Target, a methyl-accepting chemotaxis protein from Metabacillus sediminilitoris (possibly a single domain): MITNIEAAATIFEQVAEDGNEIMISVEKSKESIESSVENETNRPAVEEQFSIISELHLFASSLTNVAVKLQDEVEEFKIYFGHP

Starting design, a 93-residue minibinder: MSKKEKGREIMKKIVDSMIEAIALKLGGSKASERLAKLNKENKEQIEKLIKILKKEAENDINDAEKLLEESKELTEEEKKEFKKILDELRKKI

Predicted starting complex, target first:
Amino acid sequence: MITNIEAAATIFEQVAEDGNEIMISVEKSKESIESSVENETNRPAVEEQFSIISELHLFASSLTNVAVKLQDEVEEFKIYFGHP
Amino acid sequence: MSKKEKGREIMKKIVDSMIEAIALKLGGSKASERLAKLNKENKEQIEKLIKILKKEAENDINDAEKLLEESKELTEEEKKEFKKILDELRKKI
Repeated sequence: MITNIEAAATIFEQVAEDGNEIMISVEKSKESIESSVENETNRPAVEEQFSIISELHLFASSLTNVAVKLQDEVEEFKIYFGHP
Repeated sequence: MSKKEKGREIMKKIVDSMIEAIALKLGGSKASERLAKLNKENKEQIEKLIKILKKEAENDINDAEKLLEESKELTEEEKKEFKKILDELRKKI
């Protein structure tokens, strides 16, 4: 039986939540930067952080979609072959 | 379409989706490493994320290999092709 695939959805949800927490930290960094004379020198680093965070959110979203696909495919297999 | 062909199609979808999930976890781990270099305030949390993604990818590779070995639906050629992909992914961990 393919029970390991069902556990992946929980982990994917945790990855998405971690992504959101990282995003909040990046927003705090932007606020600190806006209050200093170094705003322009730090802007490329903050934009790169946002880009990486967006990439992480995309991975997490894609992982959730694959987890749903796996669940559906496992259920299709069970229906097609039947279980005792 | 025969029952044999339908079963093979479903099993291929399952293995393909497992491989896709592994590749996504490894890609996310790499993005997390880049973020950890840039964001000192969240470094410890980001390093935990890296460990989680890598550990789950290792477990998923092992689970996919077991599924391949136990499958009665896939041809031996298909098992060999999928195992080659899993071996390549294992090197990326």

The site is mostly helical, mixing nonpolar target residues such as I52, F59, L70 and F77 with charged ones such as E55, K69 and E73. The binder meets it with two helices and adjoining loops. Every structure here is modeled, and every binding outcome is computed rather than measured.

Mutations are always in the binder. Each mutant is compared with its parent, the best design so far, which at first is the starting design.

## K3F and I14W

Does the K3F/I14W mutant bind the target less or more avidly than the parent?

Prediction: Far less avidly. In the parent's first helix, K3 touches target Y80 and makes a backbone hydrogen bond to it, while I14 rests against target E73, V74 and F77. The mutant has no reliable pose. Tryptophan may be too bulky here, but either mutation could be responsible.

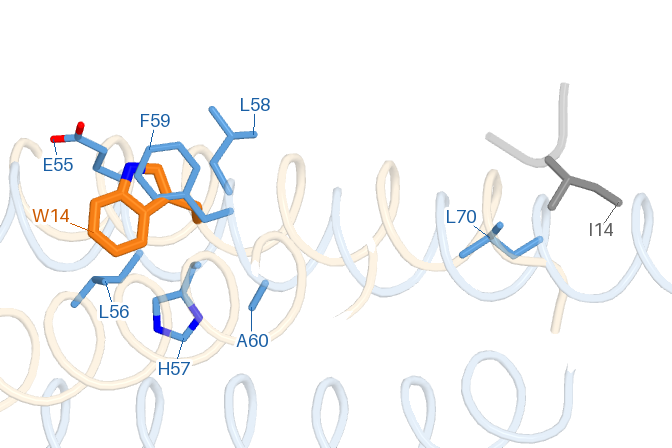
I14W overlaid on the parent's pose, with target F59 and L70 (old side chain gray, new one orange, target residues blue). Throughout, dashed lines are the polar contacts of just the one model drawn; the discussion ignores those that don't recur across predictions.

## I14A

Does I14A reduce binding to the target?

Prediction: Yes, severely. Again the binder cannot be placed with confidence. Alanine is probably too short to cover the surface that isoleucine fills at target E73, V74 and F77.

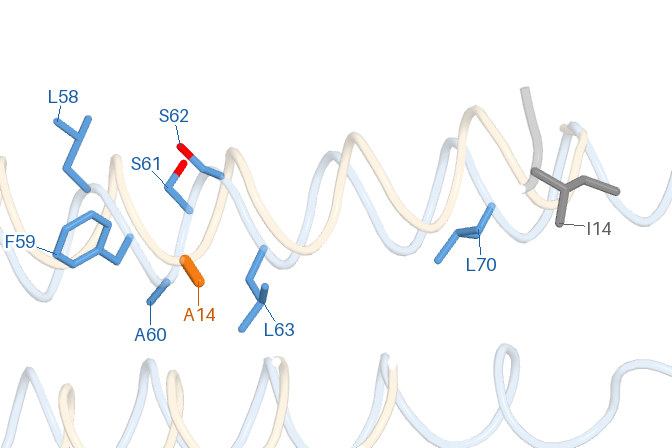
I14A overlaid on the parent's pose, with target F59, L63 and L70.

## S17F

True or false: S17F would cost the binder some of its binding.

Prediction: False; binding is retained. S17, in the first helix, touches target L70 and hydrogen-bonds to E73. Phenylalanine trades that bond for packing across target K69, L70 and E73, while binder E20 loses its salt bridge and I14 and L35 lose some packing. Gains and losses seem to cancel, and the parent stays.

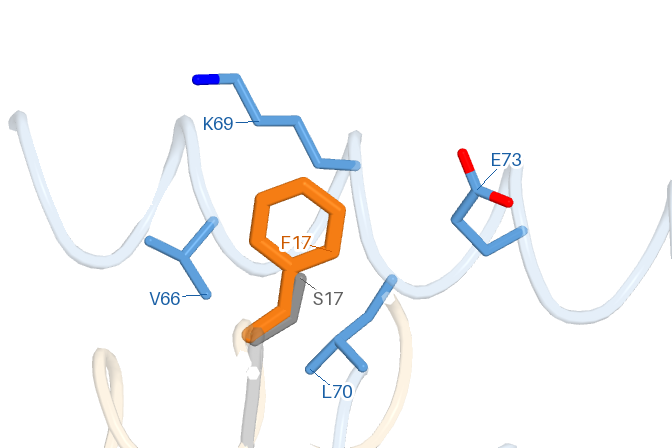
S17F with target K69, L70 and E73, the parent overlaid on the mutant's pose.

## L38A and L67I

Do L38A and L67I leave the binder binding better or worse than the parent?

Prediction: Neither; binding looks about equal. L38, ending the first helix, lies against target E48 and Q49; alanine keeps only Q49, with a backbone hydrogen bond. In the second helix, isoleucine gives up the contact L67 makes with target I2. Both leucines appear dispensable, but neither mutation is kept.

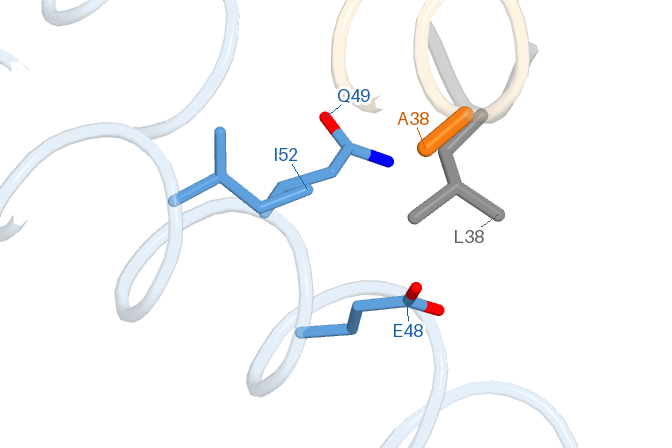
L38A with target E48, Q49 and I52.

## L35Q

Is the L35Q mutant a less or more avid binder than the parent?

Prediction: Much less avid. L35, late in the first helix, nestles against target Q49, I52 and I53. With glutamine, no dependable pose emerges. A polar amide is likely a poor partner for the two isoleucines, which offer its side chain no hydrogen bonds.

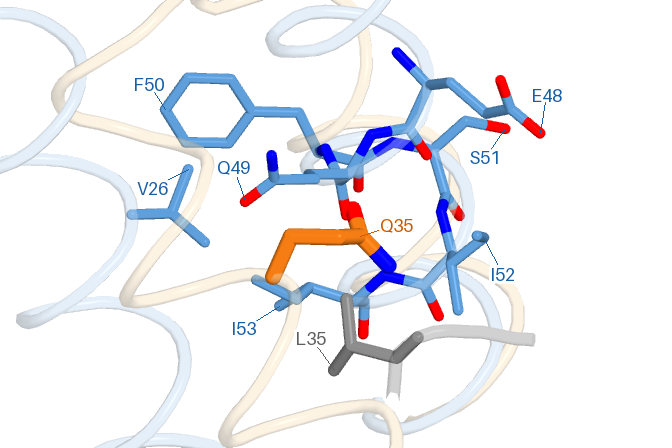
L35Q overlaid on the parent's pose, with target Q49, I52 and I53.

## E20W

Does E20W weaken binding?

Prediction: No, binding holds. E20, midway along the first helix, touches target V66 and forms a salt bridge with K69. Tryptophan keeps only the V66 contact, so the bridge seems optional. The parent is unchanged.

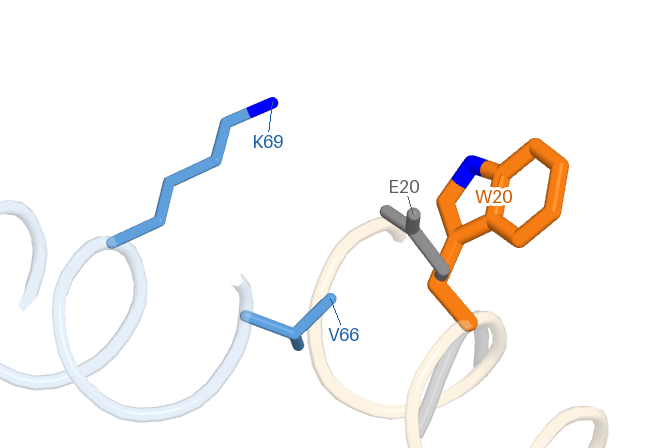
E20W with target V66 and K69.

## I14M

True or false: I14M would cost the binder some binding.

Prediction: False; binding stays about level. Methionine keeps target E73 but loses V74 and F77, and binder N42 loses its hydrogen bond to target S25. The contacts alone do not explain this tolerance; methionine may supply nonpolar bulk that alanine lacks. The parent keeps I14.

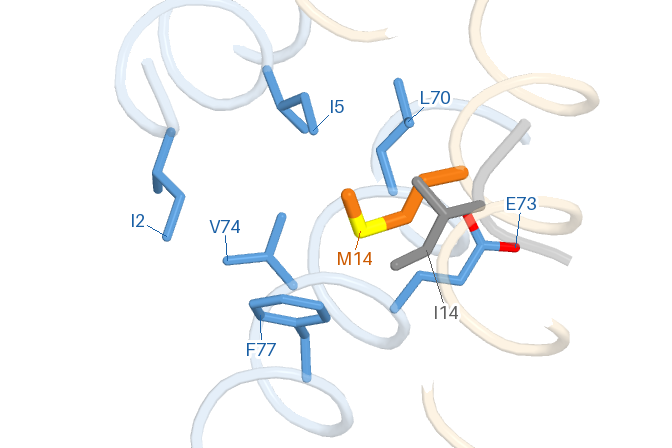
I14M with target L70, E73, V74 and F77.

## G28A

Does the G28A mutant bind the target better or worse than the parent?

Prediction: Better. G28, in the first helix, only grazes target L56 and F59, whereas alanine sets a methyl group against F59. Contacts shift elsewhere too, with binder M18 and A21 reaching target I11 and V15 as a few others lapse. Alanine plausibly fills a small gap and steadies the helix. This mutant becomes the parent.

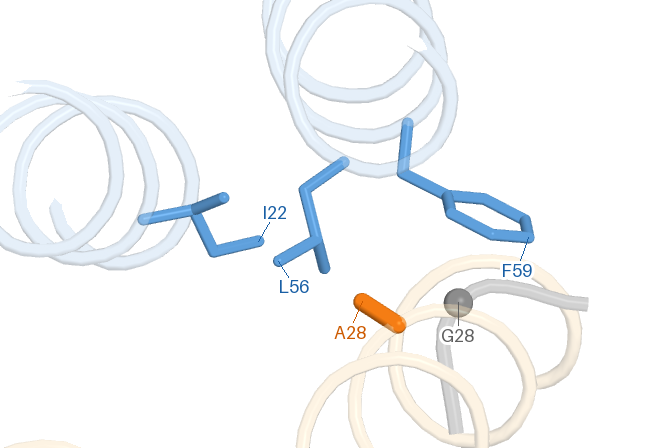
G28A with target I22, L56 and F59.

## K4E and E56S

Does the K4E/E56S mutant bind less or more avidly than the parent?

Prediction: More avidly. E56, in the second helix, holds a negative charge close to target D18; serine replaces that encounter with a hydrogen bond. Near the N terminus, K4 has no lasting contact, and glutamate merely brushes target Y80. Relief of repulsion is a plausible explanation, though neither mutation is tested alone. Both carry forward.

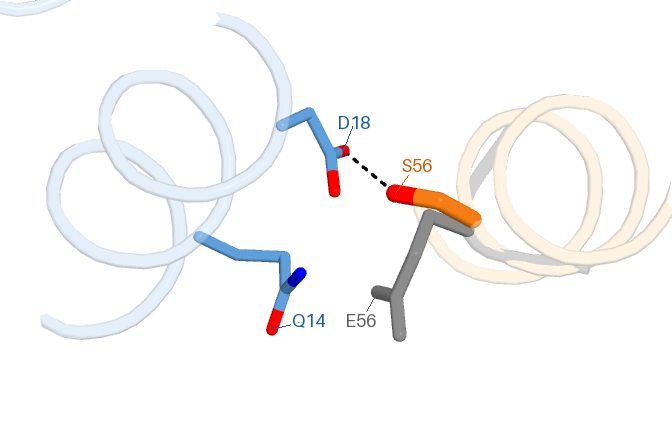
E56S with target Q14 and D18.

## L38S

Does L38S reduce binding?

Prediction: No, it is about the same. Serine loses target E48 but keeps the packing and backbone hydrogen bond with Q49. That bond needs no particular side chain, which may be why both serine and alanine are tolerated. L38 remains in the parent.

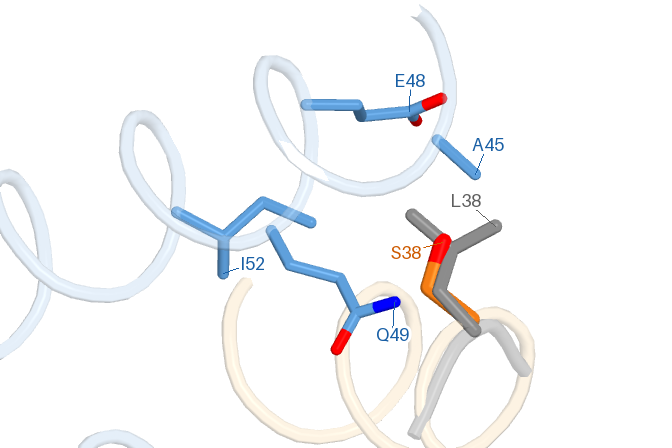
L38S with target E48, Q49 and I52.

## K25Y

True or false: K25Y would sacrifice some binding.

Prediction: False; binding is preserved. In the current parent, first-helix K25 lies against target V15, D18 and L63, forming a salt bridge with D18. Tyrosine touches all three and hydrogen-bonds to D18, apparently an even exchange. The mutation is not adopted.

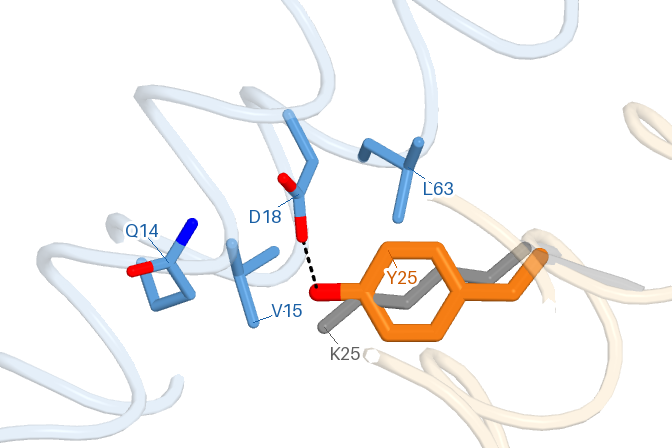
K25Y with target V15, D18 and L63.

## K25H and A28G

With K25H and A28G, does the binder hold the target better or worse than the parent does?

Prediction: Far worse. The binder shifts position. H25 leaves lysine's partners, including target D18, for target I33, N42 and V46, while G28 leaves target F59 and only skims target N42. Undoing the helpful alanine may contribute, but the starting design holds its pose with glycine, so that reversal may not be the whole story.

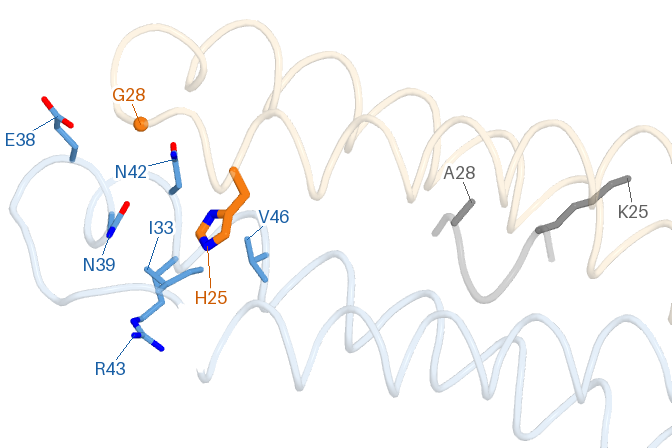
K25H and A28G with target I33, N42 and V46, the parent overlaid on the mutant's pose.

## L49A

Is the L49A mutant less or more avid than the parent?

Prediction: Less avid. L49 reaches from the second helix to target E21 and I22. Alanine loses both and makes only glancing contact with target S25. Leucine's length is probably needed to cover this patch.

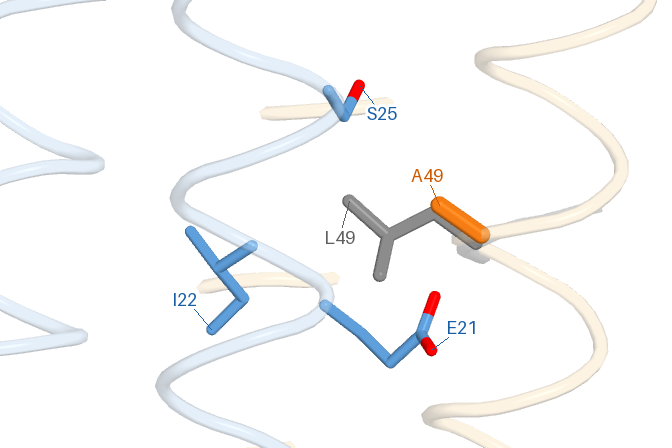
L49A with target E21, I22 and S25.

## L24T

Does L24T lower binding?

Prediction: No, binding holds steady. L24, in the first helix, meets target F59, S62 and L63. Threonine loses S62 but still touches both nonpolar partners, which may suffice. The parent keeps leucine.

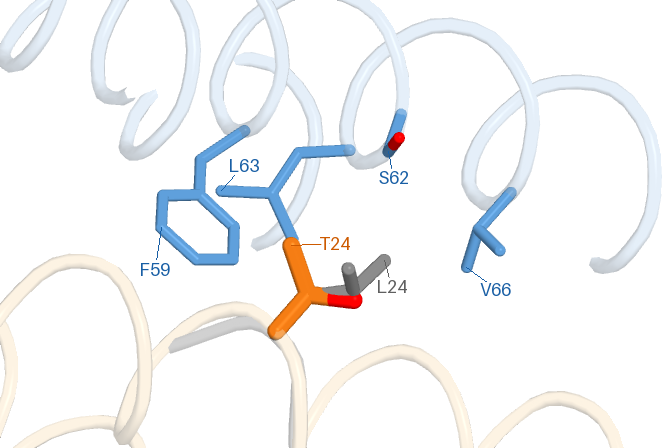
L24T with target F59, S62 and L63.

## S2Y

True or false: S2Y would cost some binding.

Prediction: False; binding hardly changes. S2, in the N-terminal loop, scarcely reaches target Y80, and tyrosine finds no stable partner. An aromatic ring seems to add little at this fringe, and the parent stays.

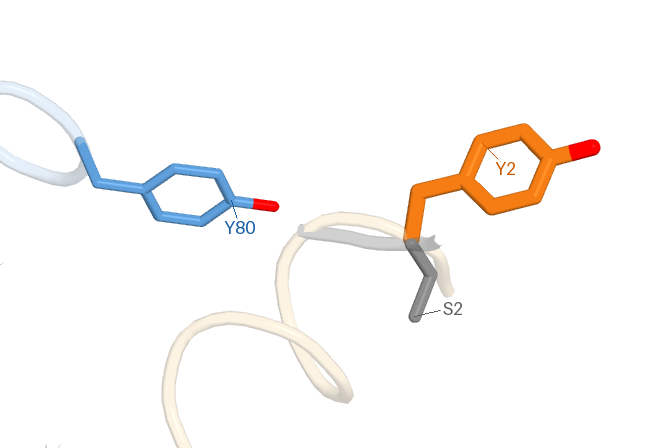
S2Y with target Y80.

## A21I

Does A21I leave the binder binding better or worse?

Prediction: Better. A21, in the first helix, touches only target V15. Isoleucine reaches target I11, V15, L63, V66 and L70, apparently filling a hydrophobic pocket that alanine leaves partly empty. Binder I14 also gains contact with target L70, although binder K25 loses some packing. This mutant becomes the parent.

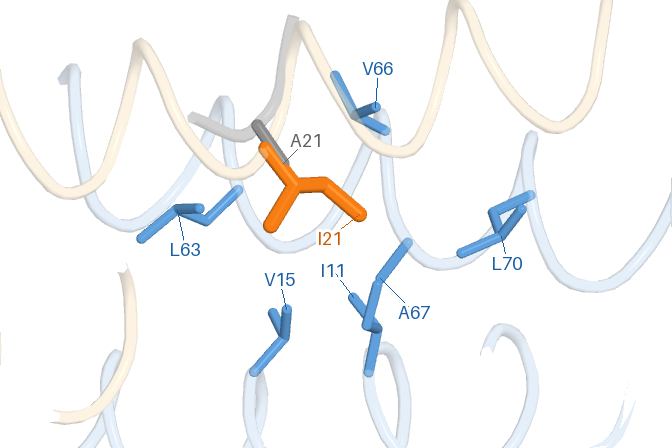
A21I with target I11, V15, L63, V66 and L70.

## L49T and S56L

Does the L49T/S56L mutant bind less or more avidly than the parent?

Prediction: Far less avidly. Threonine gives up leucine's contacts with target E21 and I22 and touches S25 instead. L56 sits against target D18 without serine's hydrogen bond, and binder N42 and Q45 lose hydrogen bonds to target S29 and S25. Shortening residue 49 and crowding a charge with leucine could both hurt; their shares cannot be separated.

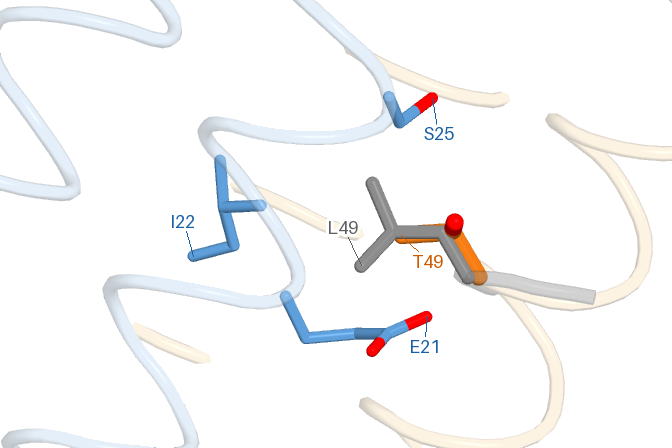
L49T with target E21, I22 and S25.

## What the target wants

The best design carries K4E, A21I, G28A and E56S, and is predicted to bind far better than the start: MSKEEKGREIMKKIVDSMIEIIALKLGASKASERLAKLNKENKEQIEKLIKILKKSAENDINDAEKLLEESKELTEEEKKEFKKILDELRKKI

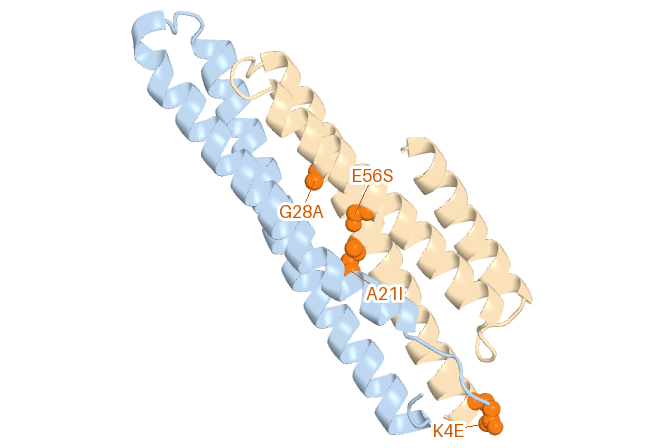
The final complex, target pale blue and binder pale orange, with side chains that differ from the start as orange spheres.

The predictions favor well-fitted nonpolar side chains along the binder's first helix. Position 14 wants isoleucine or methionine, by target E73. Position 21 prefers isoleucine in the pocket around target V15, L63 and L70. Position 28 prefers alanine against target F59, and position 35 leucine against target I52 and I53. On the second helix, leucine at 49 covers target E21 and I22.

Around target D18, the modeled complexes suggest polar partners: lysine or tyrosine at binder position 25, and serine at 56, though serine's benefit is seen only together with K4E. Binder positions 2, 17, 20, 24, 38 and 67 accept the substitutions tried, with no clear predicted gain.

The predictions argue against alanine at 14 or 49, glutamine at 35 and glycine at 28. Tryptophan at 14, histidine at 25, threonine at 49 and leucine at 56 also deserve caution, though each appears only in a double mutant.